Biochemist: The target is membrane-bound lytic murein transglycosylase D from Cytobacillus: MQTRKERIQNDKRKKMKASGMTAASTVFAAVIASAGFSASAKEAYALTGFYKVKQGDTLYKISREHDMTVNELKAVNRLKSDTIHPGQTLEVRTERHTEEPFNNETAIYTVVPGDTLWGIAKRYRMNINDLKTLNKLKSDMVLINQKMIIKGDISKTKAIITGAADNFTVEFKNGNDYFTLKVPYGTAQSYQKMSGKEILVVYKDDALINVQ

The starting minibinder is: MFKVKYDEEFVDYIIEEYKEYAEQTDKSEKILPVNIELDEEELEKYKKVFKKKGFELKRLLDQVFFIKKIKN

The two are predicted to dock like this:
Amino acid sequence: MQTRKERIQNDKRKKMKASGMTAASTVFAAVIASAGFSASAKEAYALTGFYKVKQGDTLYKISREHDMTVNELKAVNRLKSDTIHPGQTLEVRTERHTEEPFNNETAIYTVVPGDTLWGIAKRYRMNINDLKTLNKLKSDMVLINQKMIIKGDISKTKAIITGAADNFTVEFKNGNDYFTLKVPYGTAQSYQKMSGKEILVVYKDDALINVQ
Amino acid sequence: MFKVKYDEEFVDYIIEEYKEYAEQTDKSEKILPVNIELDEEELEKYKKVFKKKGFELKRLLDQVFFIKKIKN
């Protein structure tokens, strides 16, 4: 059995690779053929993710980076030519798995000491002006205990808190699978005190929003 | 209620947040508001820590502060 430290390091590597090297856009859950894949969590990974085209991208480059052929990438996206534009969103192969369908749901985040509006926007991958508009904010100031609406691809799953990995990371267990989520800096120890409890984890991408 | 540990690692974290903010904001004066819980003794200590790293920490309201880069 891997040690807790080894599990945390492996999970951090996976998340850094997925979040830092690929699309920054919303990830849609594709219809997943669950027959055959439901017998193994590894085989249940979604085949579809999203990539936002950047200046200088080509279908060839994007297909190579996502382990697809150009023809596969075109077929999935119903493209009739090789022409793509910066800002365009393409469906691509991904190793990321989601428990629930993506949509533009909302969840409530409670501001903690050390938060900044910029930090909240970055953590939850929201444009800062959109976050301000959504929350009717007239300035860049947020107050401790302020309720903030977070919008996007909100995930909810039952999991057991296994402990804090560091000042900004908490580890969870869902069945035999372990995963980590970012928390506001310095709050991980508060979640450590809840270790062993089964809770409903509400998160966006790799960042915890709240627990229920 | 969460209790945040205010150490040098926290200071470095906030400074990195400021750098990213300053690079991407179009505001002429680059001020990052931050919420921290400090009494007066702690505030003077952390003012010195921020100043050593080239930043000013100022109180705006009870528990609301901001940082900005010290100009020459």

All structures and binding outcomes here are computed predictions, with nothing measured in an assay.

Before I put the binder replacements p.Glu9Asn and p.Val34Thr on the order sheet, do they hurt binding?

Structural biologist: No, they are predicted to be essentially neutral. In the binder's first helix, Glu9 hydrogen-bonds to target Asn167 and rests against target Tyr185, while Asn9 only grazes that tyrosine. In the first strand, polar Thr34 loosens valine's packing against target Gly114 and Thr116. These losses seem tolerable, but the starting design remains the running best.

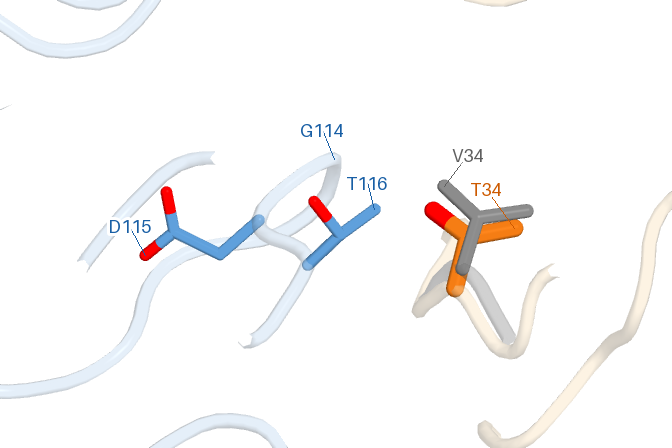
Binder p.Val34Thr, with the old side chain gray, the new one orange, and target Gly114, Asp115 and Thr116 blue. Throughout, dashed lines are the polar contacts of just the one model drawn; the text follows the consensus of the predictions, so the two can differ.

Biochemist: What happens to binding in the p.Gln63Phe variant?

Structural biologist: It likely stays put. This binder loop position leans on target Ile144 as either glutamine or phenylalanine. The aromatic ring finds no additional partner, and Gln63 stays.

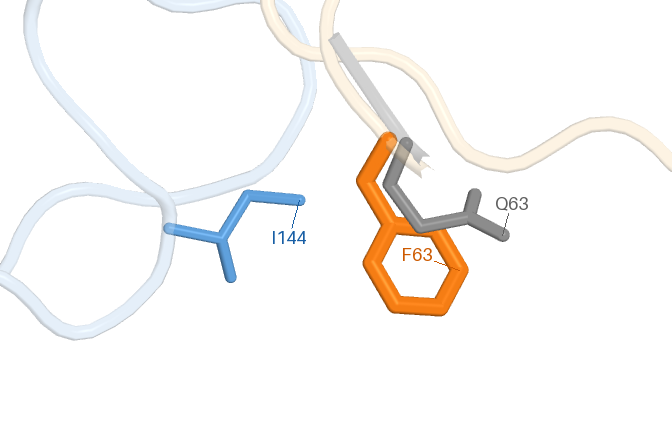
Binder p.Gln63Phe beside target Ile144, with the old binder laid onto the new pose.

Biochemist: If we make p.Lys3His and p.Phe10Thr, do we lose affinity?

Structural biologist: No, predicted affinity is about the same, though the variant's pose is uncertain. Binder Lys3 only brushes the target, but Phe10 lies against target Gly114 and Tyr185 and makes a backbone hydrogen bond to the latter. The contacts don't explain why losing the ring costs so little. Neither replacement is kept.

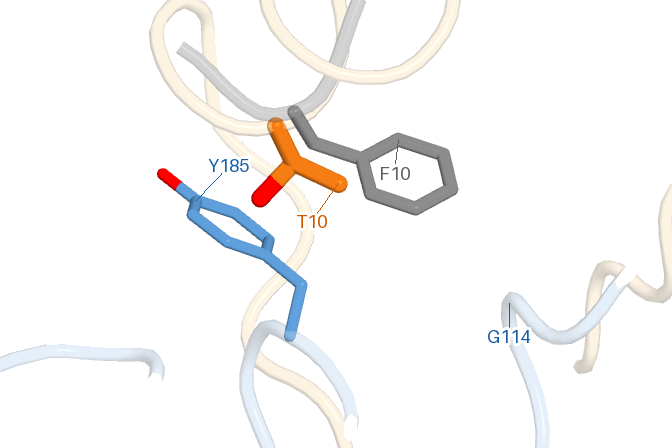
Binder p.Phe10Thr with target Gly114 and Tyr185.

Biochemist: Does p.Glu17Lys with p.Leu60Val enhance binding?

Structural biologist: No, modelled binding is essentially unaltered, so neither carries forward. Binder Glu17 forms a salt bridge with target Lys122 and hydrogen-bonds to target Thr116 and the Gly119 backbone. Lysine gives these up and just reaches target Trp118. Binder position 60 skims target Met141 either way. New contacts from binder Ile14 and Asn35 may offset the losses.

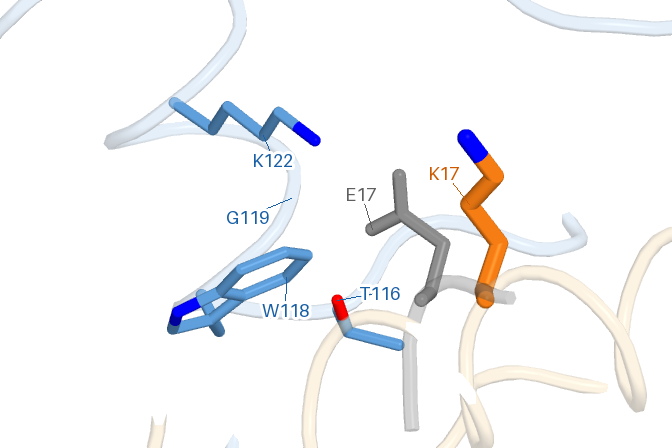
Binder p.Glu17Lys with target Thr116, Trp118, Gly119 and Lys122.

Biochemist: I'm worried p.Glu20Asp and p.Gln24Asn might wreck binding. Should I be?

Structural biologist: No, they are predicted to enhance it, and both enter the running best. Each shortens a side chain in the binder's first helix by one carbon. Asp20 keeps the salt bridge to target Lys122 and adds a hydrogen bond to target Trp118, against which both new residues still pack. Elsewhere, binder Leu61 meets target Met141, while binder Glu17 loses its hydrogen bonds. Shorter polar groups may fit better around the tryptophan, though I can't credit either replacement alone.

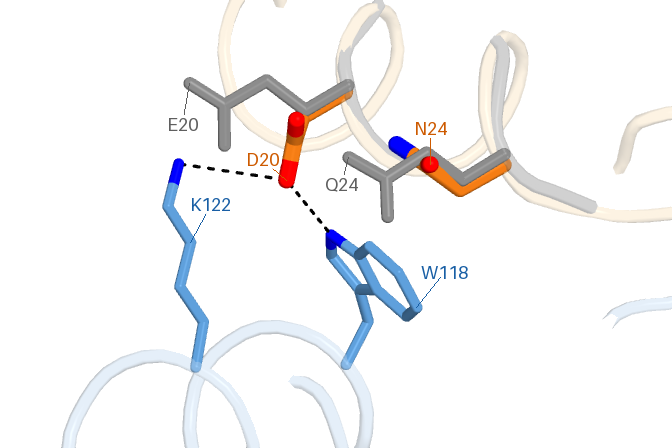
Binder p.Glu20Asp and p.Gln24Asn with target Trp118 and Lys122, the old binder laid onto the new pose.

Biochemist: Before I order p.Asp7Asn with p.Asp20Val, does that pair hurt binding?

Structural biologist: Yes, predicted binding suffers, and the pair is dropped. Binder Asp7 has only a glancing contact with target Tyr185, whereas Asp20 bonds to target Trp118 and Lys122. Valine's side chain can supply neither the hydrogen bond nor the salt bridge. That is a plausible cause, but two things change and the variant has no reliable pose.

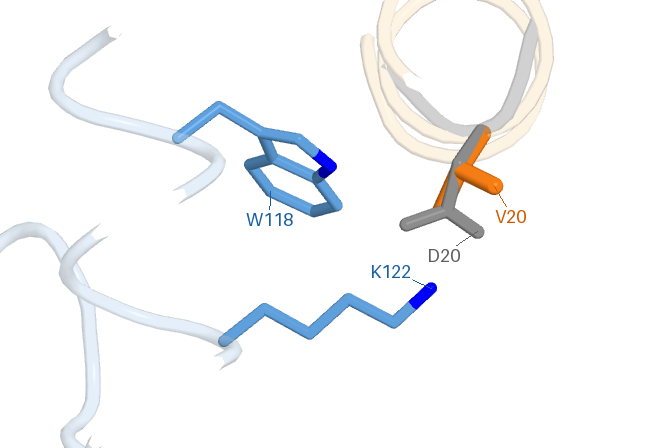
Binder p.Asp20Val with target Trp118 and Lys122, the variant laid onto the earlier pose.

Biochemist: What happens with p.Asp7Glu and p.Ile14Val?

Structural biologist: Binding is expected to go down, so the running best stands. Binder Asp7 and Ile14 sit at the fringe of target Tyr185 and Gly114, respectively. Such faint contacts don't explain the decline, and the variant can't be placed with confidence.

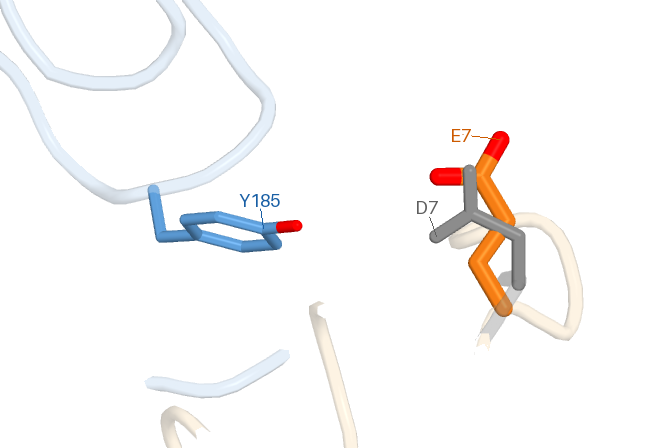
Binder p.Asp7Glu with target Tyr185.

Biochemist: If we make p.Asp20Leu and p.Glu37Tyr, do we lose affinity?

Structural biologist: Yes, computed affinity falls, and neither is kept. Leucine resembles aspartate in shape but cannot form its polar bonds with target Trp118 and Lys122. Together with the valine round, this suggests that binder position 20 prefers an acid. However, replacing binder Glu37 could also disturb its packing against target Ile144, and the new pose is uncertain.

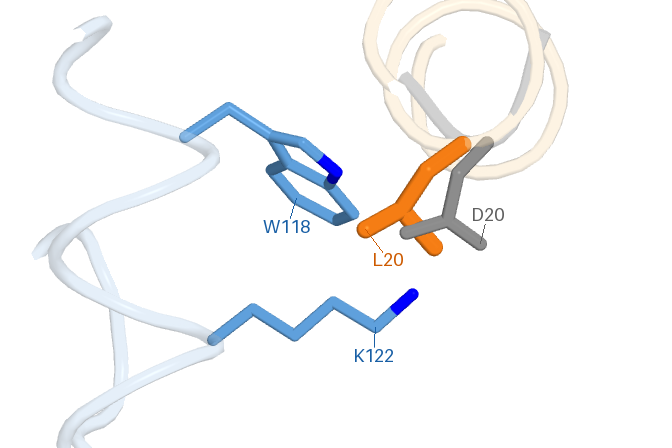
Binder p.Asp20Leu with target Trp118 and Lys122, the variant laid onto the earlier pose.

Biochemist: Does p.Val34Ile enhance binding?

Structural biologist: No, predicted binding is much the same. Isoleucine covers target Gly114 and Thr116 as valine does, while binder Leu61 slips off target Met141. The extra carbon apparently adds little, and Val34 stays.

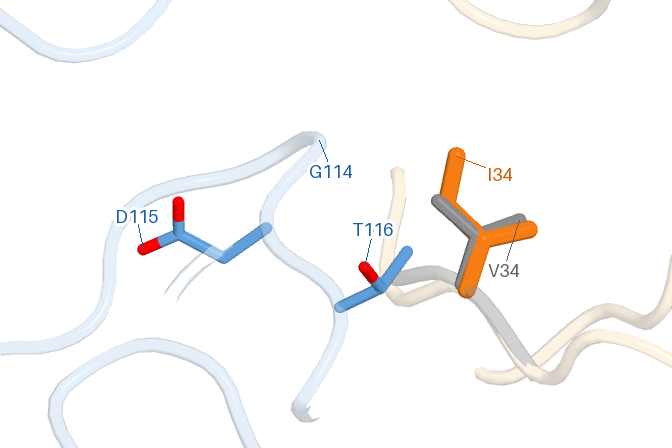
Binder p.Val34Ile with target Gly114, Asp115 and Thr116.

Biochemist: Should I worry that p.Asn35Ala might wreck binding?

Structural biologist: No, the prediction is a large improvement, and Ala35 joins the running best. In the binder's first strand, Asn35 pairs backbone to backbone with target Gly114, hydrogen-bonds to the target Val142 backbone, and contacts target Leu143 and Ile144. Alanine pairs with the backbones of both target Gly114 and Asp115 and nestles against Val142.

Elsewhere, binder Ile14 settles onto target Gly114, and binder Gln63 hydrogen-bonds to the backbone of target Ile144 as binder Glu37 loses its packing there. My inference is that a small side chain lets the strand seat more snugly, outweighing asparagine's own contacts.

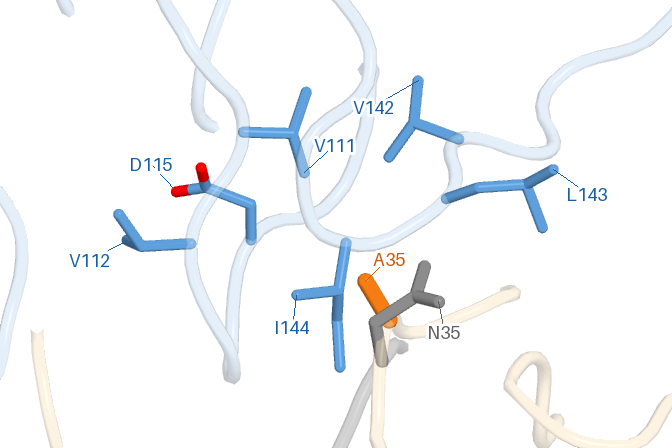
Binder p.Asn35Ala with target Val111, Val112, Asp115, Val142, Leu143 and Ile144.

Biochemist: Before p.Tyr6Phe goes on the order sheet, does it hurt binding?

Structural biologist: No, it is essentially neutral in the prediction. Without its hydroxyl, this binder loop residue no longer rests steadily on target Pro113. Hydrogen bonds from binder Glu9 to target Asn167 and from binder Phe10 to target Tyr185 also go, while binder Val4 gains contact with target Gly186. Those bonds look dispensable, but Tyr6 stays.

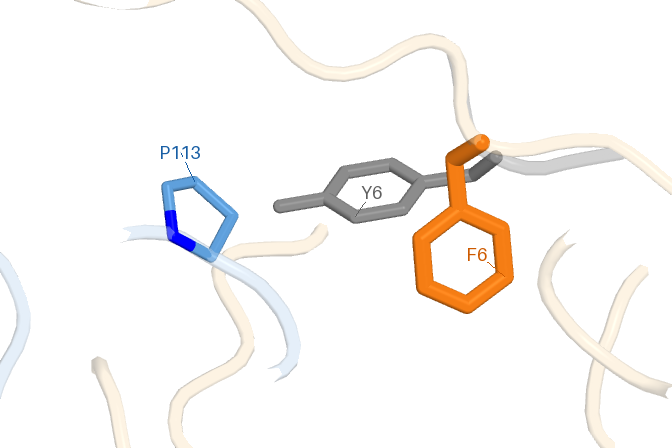
Binder p.Tyr6Phe with target Pro113.

Biochemist: What happens to binding with p.Pro33Gly and p.Val34Ile?

Structural biologist: It is predicted to go down, so both are left behind. Binder Pro33 sits against target Asp140 and Met141, whereas glycine only skirts target Asp115 and Thr116, and the pose shifts. Binder Ile34 keeps valine's partners. Because isoleucine alone is neutral on the earlier background, I suspect the loss of proline's packing and rigidity, though this round doesn't isolate it.

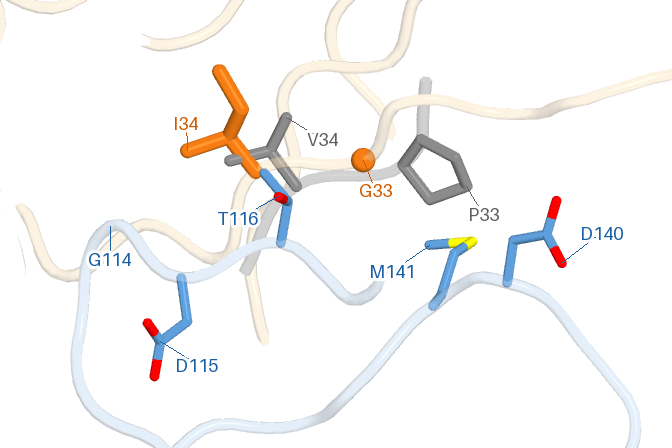
Binder p.Pro33Gly and p.Val34Ile with target Gly114, Asp115, Thr116, Asp140 and Met141.

Biochemist: If we make p.Tyr13Met, do we lose affinity?

Structural biologist: No, modelled affinity holds about level. From the binder's first helix, methionine lies against target Phe168 and Tyr185 just as tyrosine does, while neighboring contacts rearrange. A flexible hydrophobic chain seems to serve these rings as well as another aromatic. The running best keeps Tyr13.

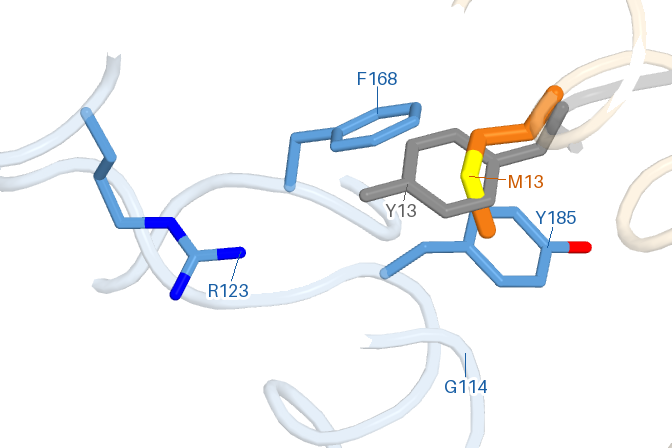
Binder p.Tyr13Met with target Gly114, Arg123, Phe168 and Tyr185.

Biochemist: Does p.Val4Ile with p.Ile36Leu enhance binding?

Structural biologist: Yes, predicted binding improves, and both loop replacements are kept. Binder Val4 contacts target Pro113 and Tyr185; Ile4 retains the proline and trades the tyrosine for target Gly186 and Thr187. Binder position 36 stays peripheral, grazing target Ile144 and now Gly114. Hydrogen bonds from binder Glu9, Phe10 and Gln63 disappear, so better nonpolar fit may be responsible, but the two contributions can't be separated.

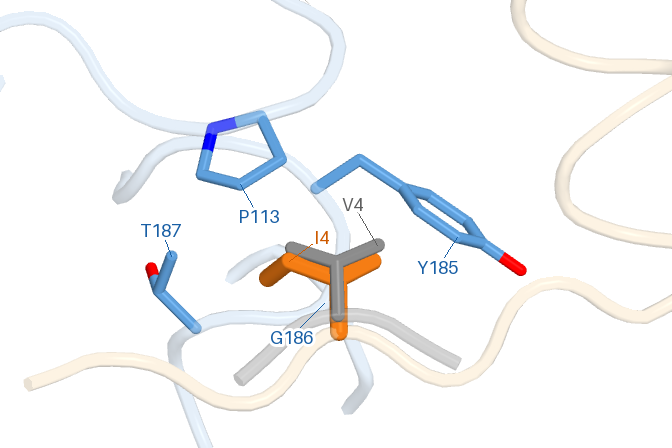
Binder p.Val4Ile with target Pro113, Tyr185, Gly186 and Thr187.

Biochemist: I'm worried p.Met1Tyr and p.Leu32Val might wreck binding. Should I be?

Structural biologist: Yes, binding is predicted to worsen, and neither is adopted. Binder position 1 makes no lasting target contact in either form, and Val32 meets target Thr116 as leucine does. Binder Ile14 loses its packing against target Gly114, which may contribute, but the contacts offer no clear explanation.

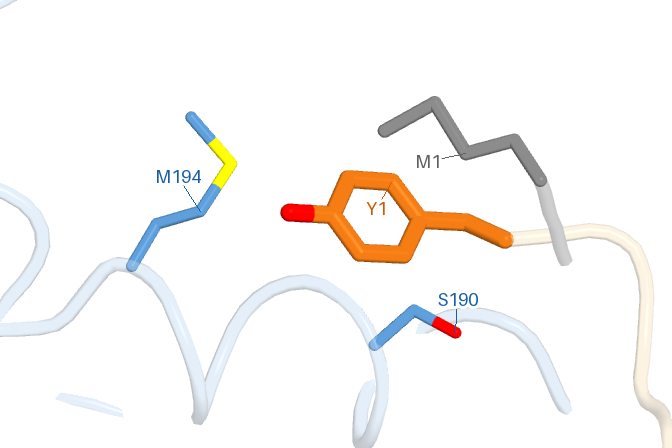
Binder p.Met1Tyr with target Ser190 and Met194.

Biochemist: Which design comes out best overall?

Structural biologist: The one combining p.Val4Ile, p.Glu20Asp, p.Gln24Asn, p.Asn35Ala and p.Ile36Leu. It is predicted to bind far better than the start, with a confidently modelled interface: MFKIKYDEEFVDYIIEEYKDYAENTDKSEKILPVALELDEEELEKYKKVFKKKGFELKRLLDQVFFIKKIKN

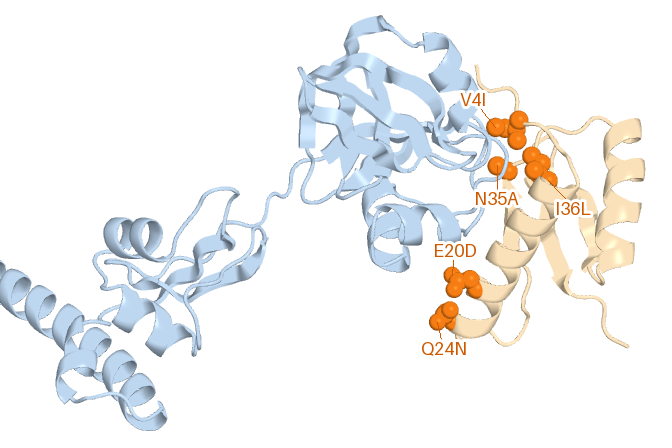
The final complex, with the target pale blue, the binder pale orange, and side chains that differ from the start as orange spheres.

Biochemist: So what does this target want from a binder?

Structural biologist: Most clearly, the predictions favor a small side chain, alanine, at binder position 35, where the strand pairs with the backbone of target Gly114 and Asp115. They also favor short polar residues against target Trp118: binder Asn24 together with Asp20, whose acid reaches target Lys122. Binder Ile4, beside target Pro113, is favored in combination with Leu36.

Hydrophobic residues carry much of the remaining modelled interface. Binder Phe2 meets target Val112 and Tyr191, binder Phe10 and Tyr13 meet target Tyr185, and binder Tyr21 meets target Trp118. Methionine appears acceptable at binder position 13, as does isoleucine at 34, while an aromatic at 63 offers no gain.

The predictions argue against hydrophobic residues at binder position 20 and glycine at 33, and suggest care with Asp7, Ile14 and Leu32, although each of those warnings comes from paired replacements.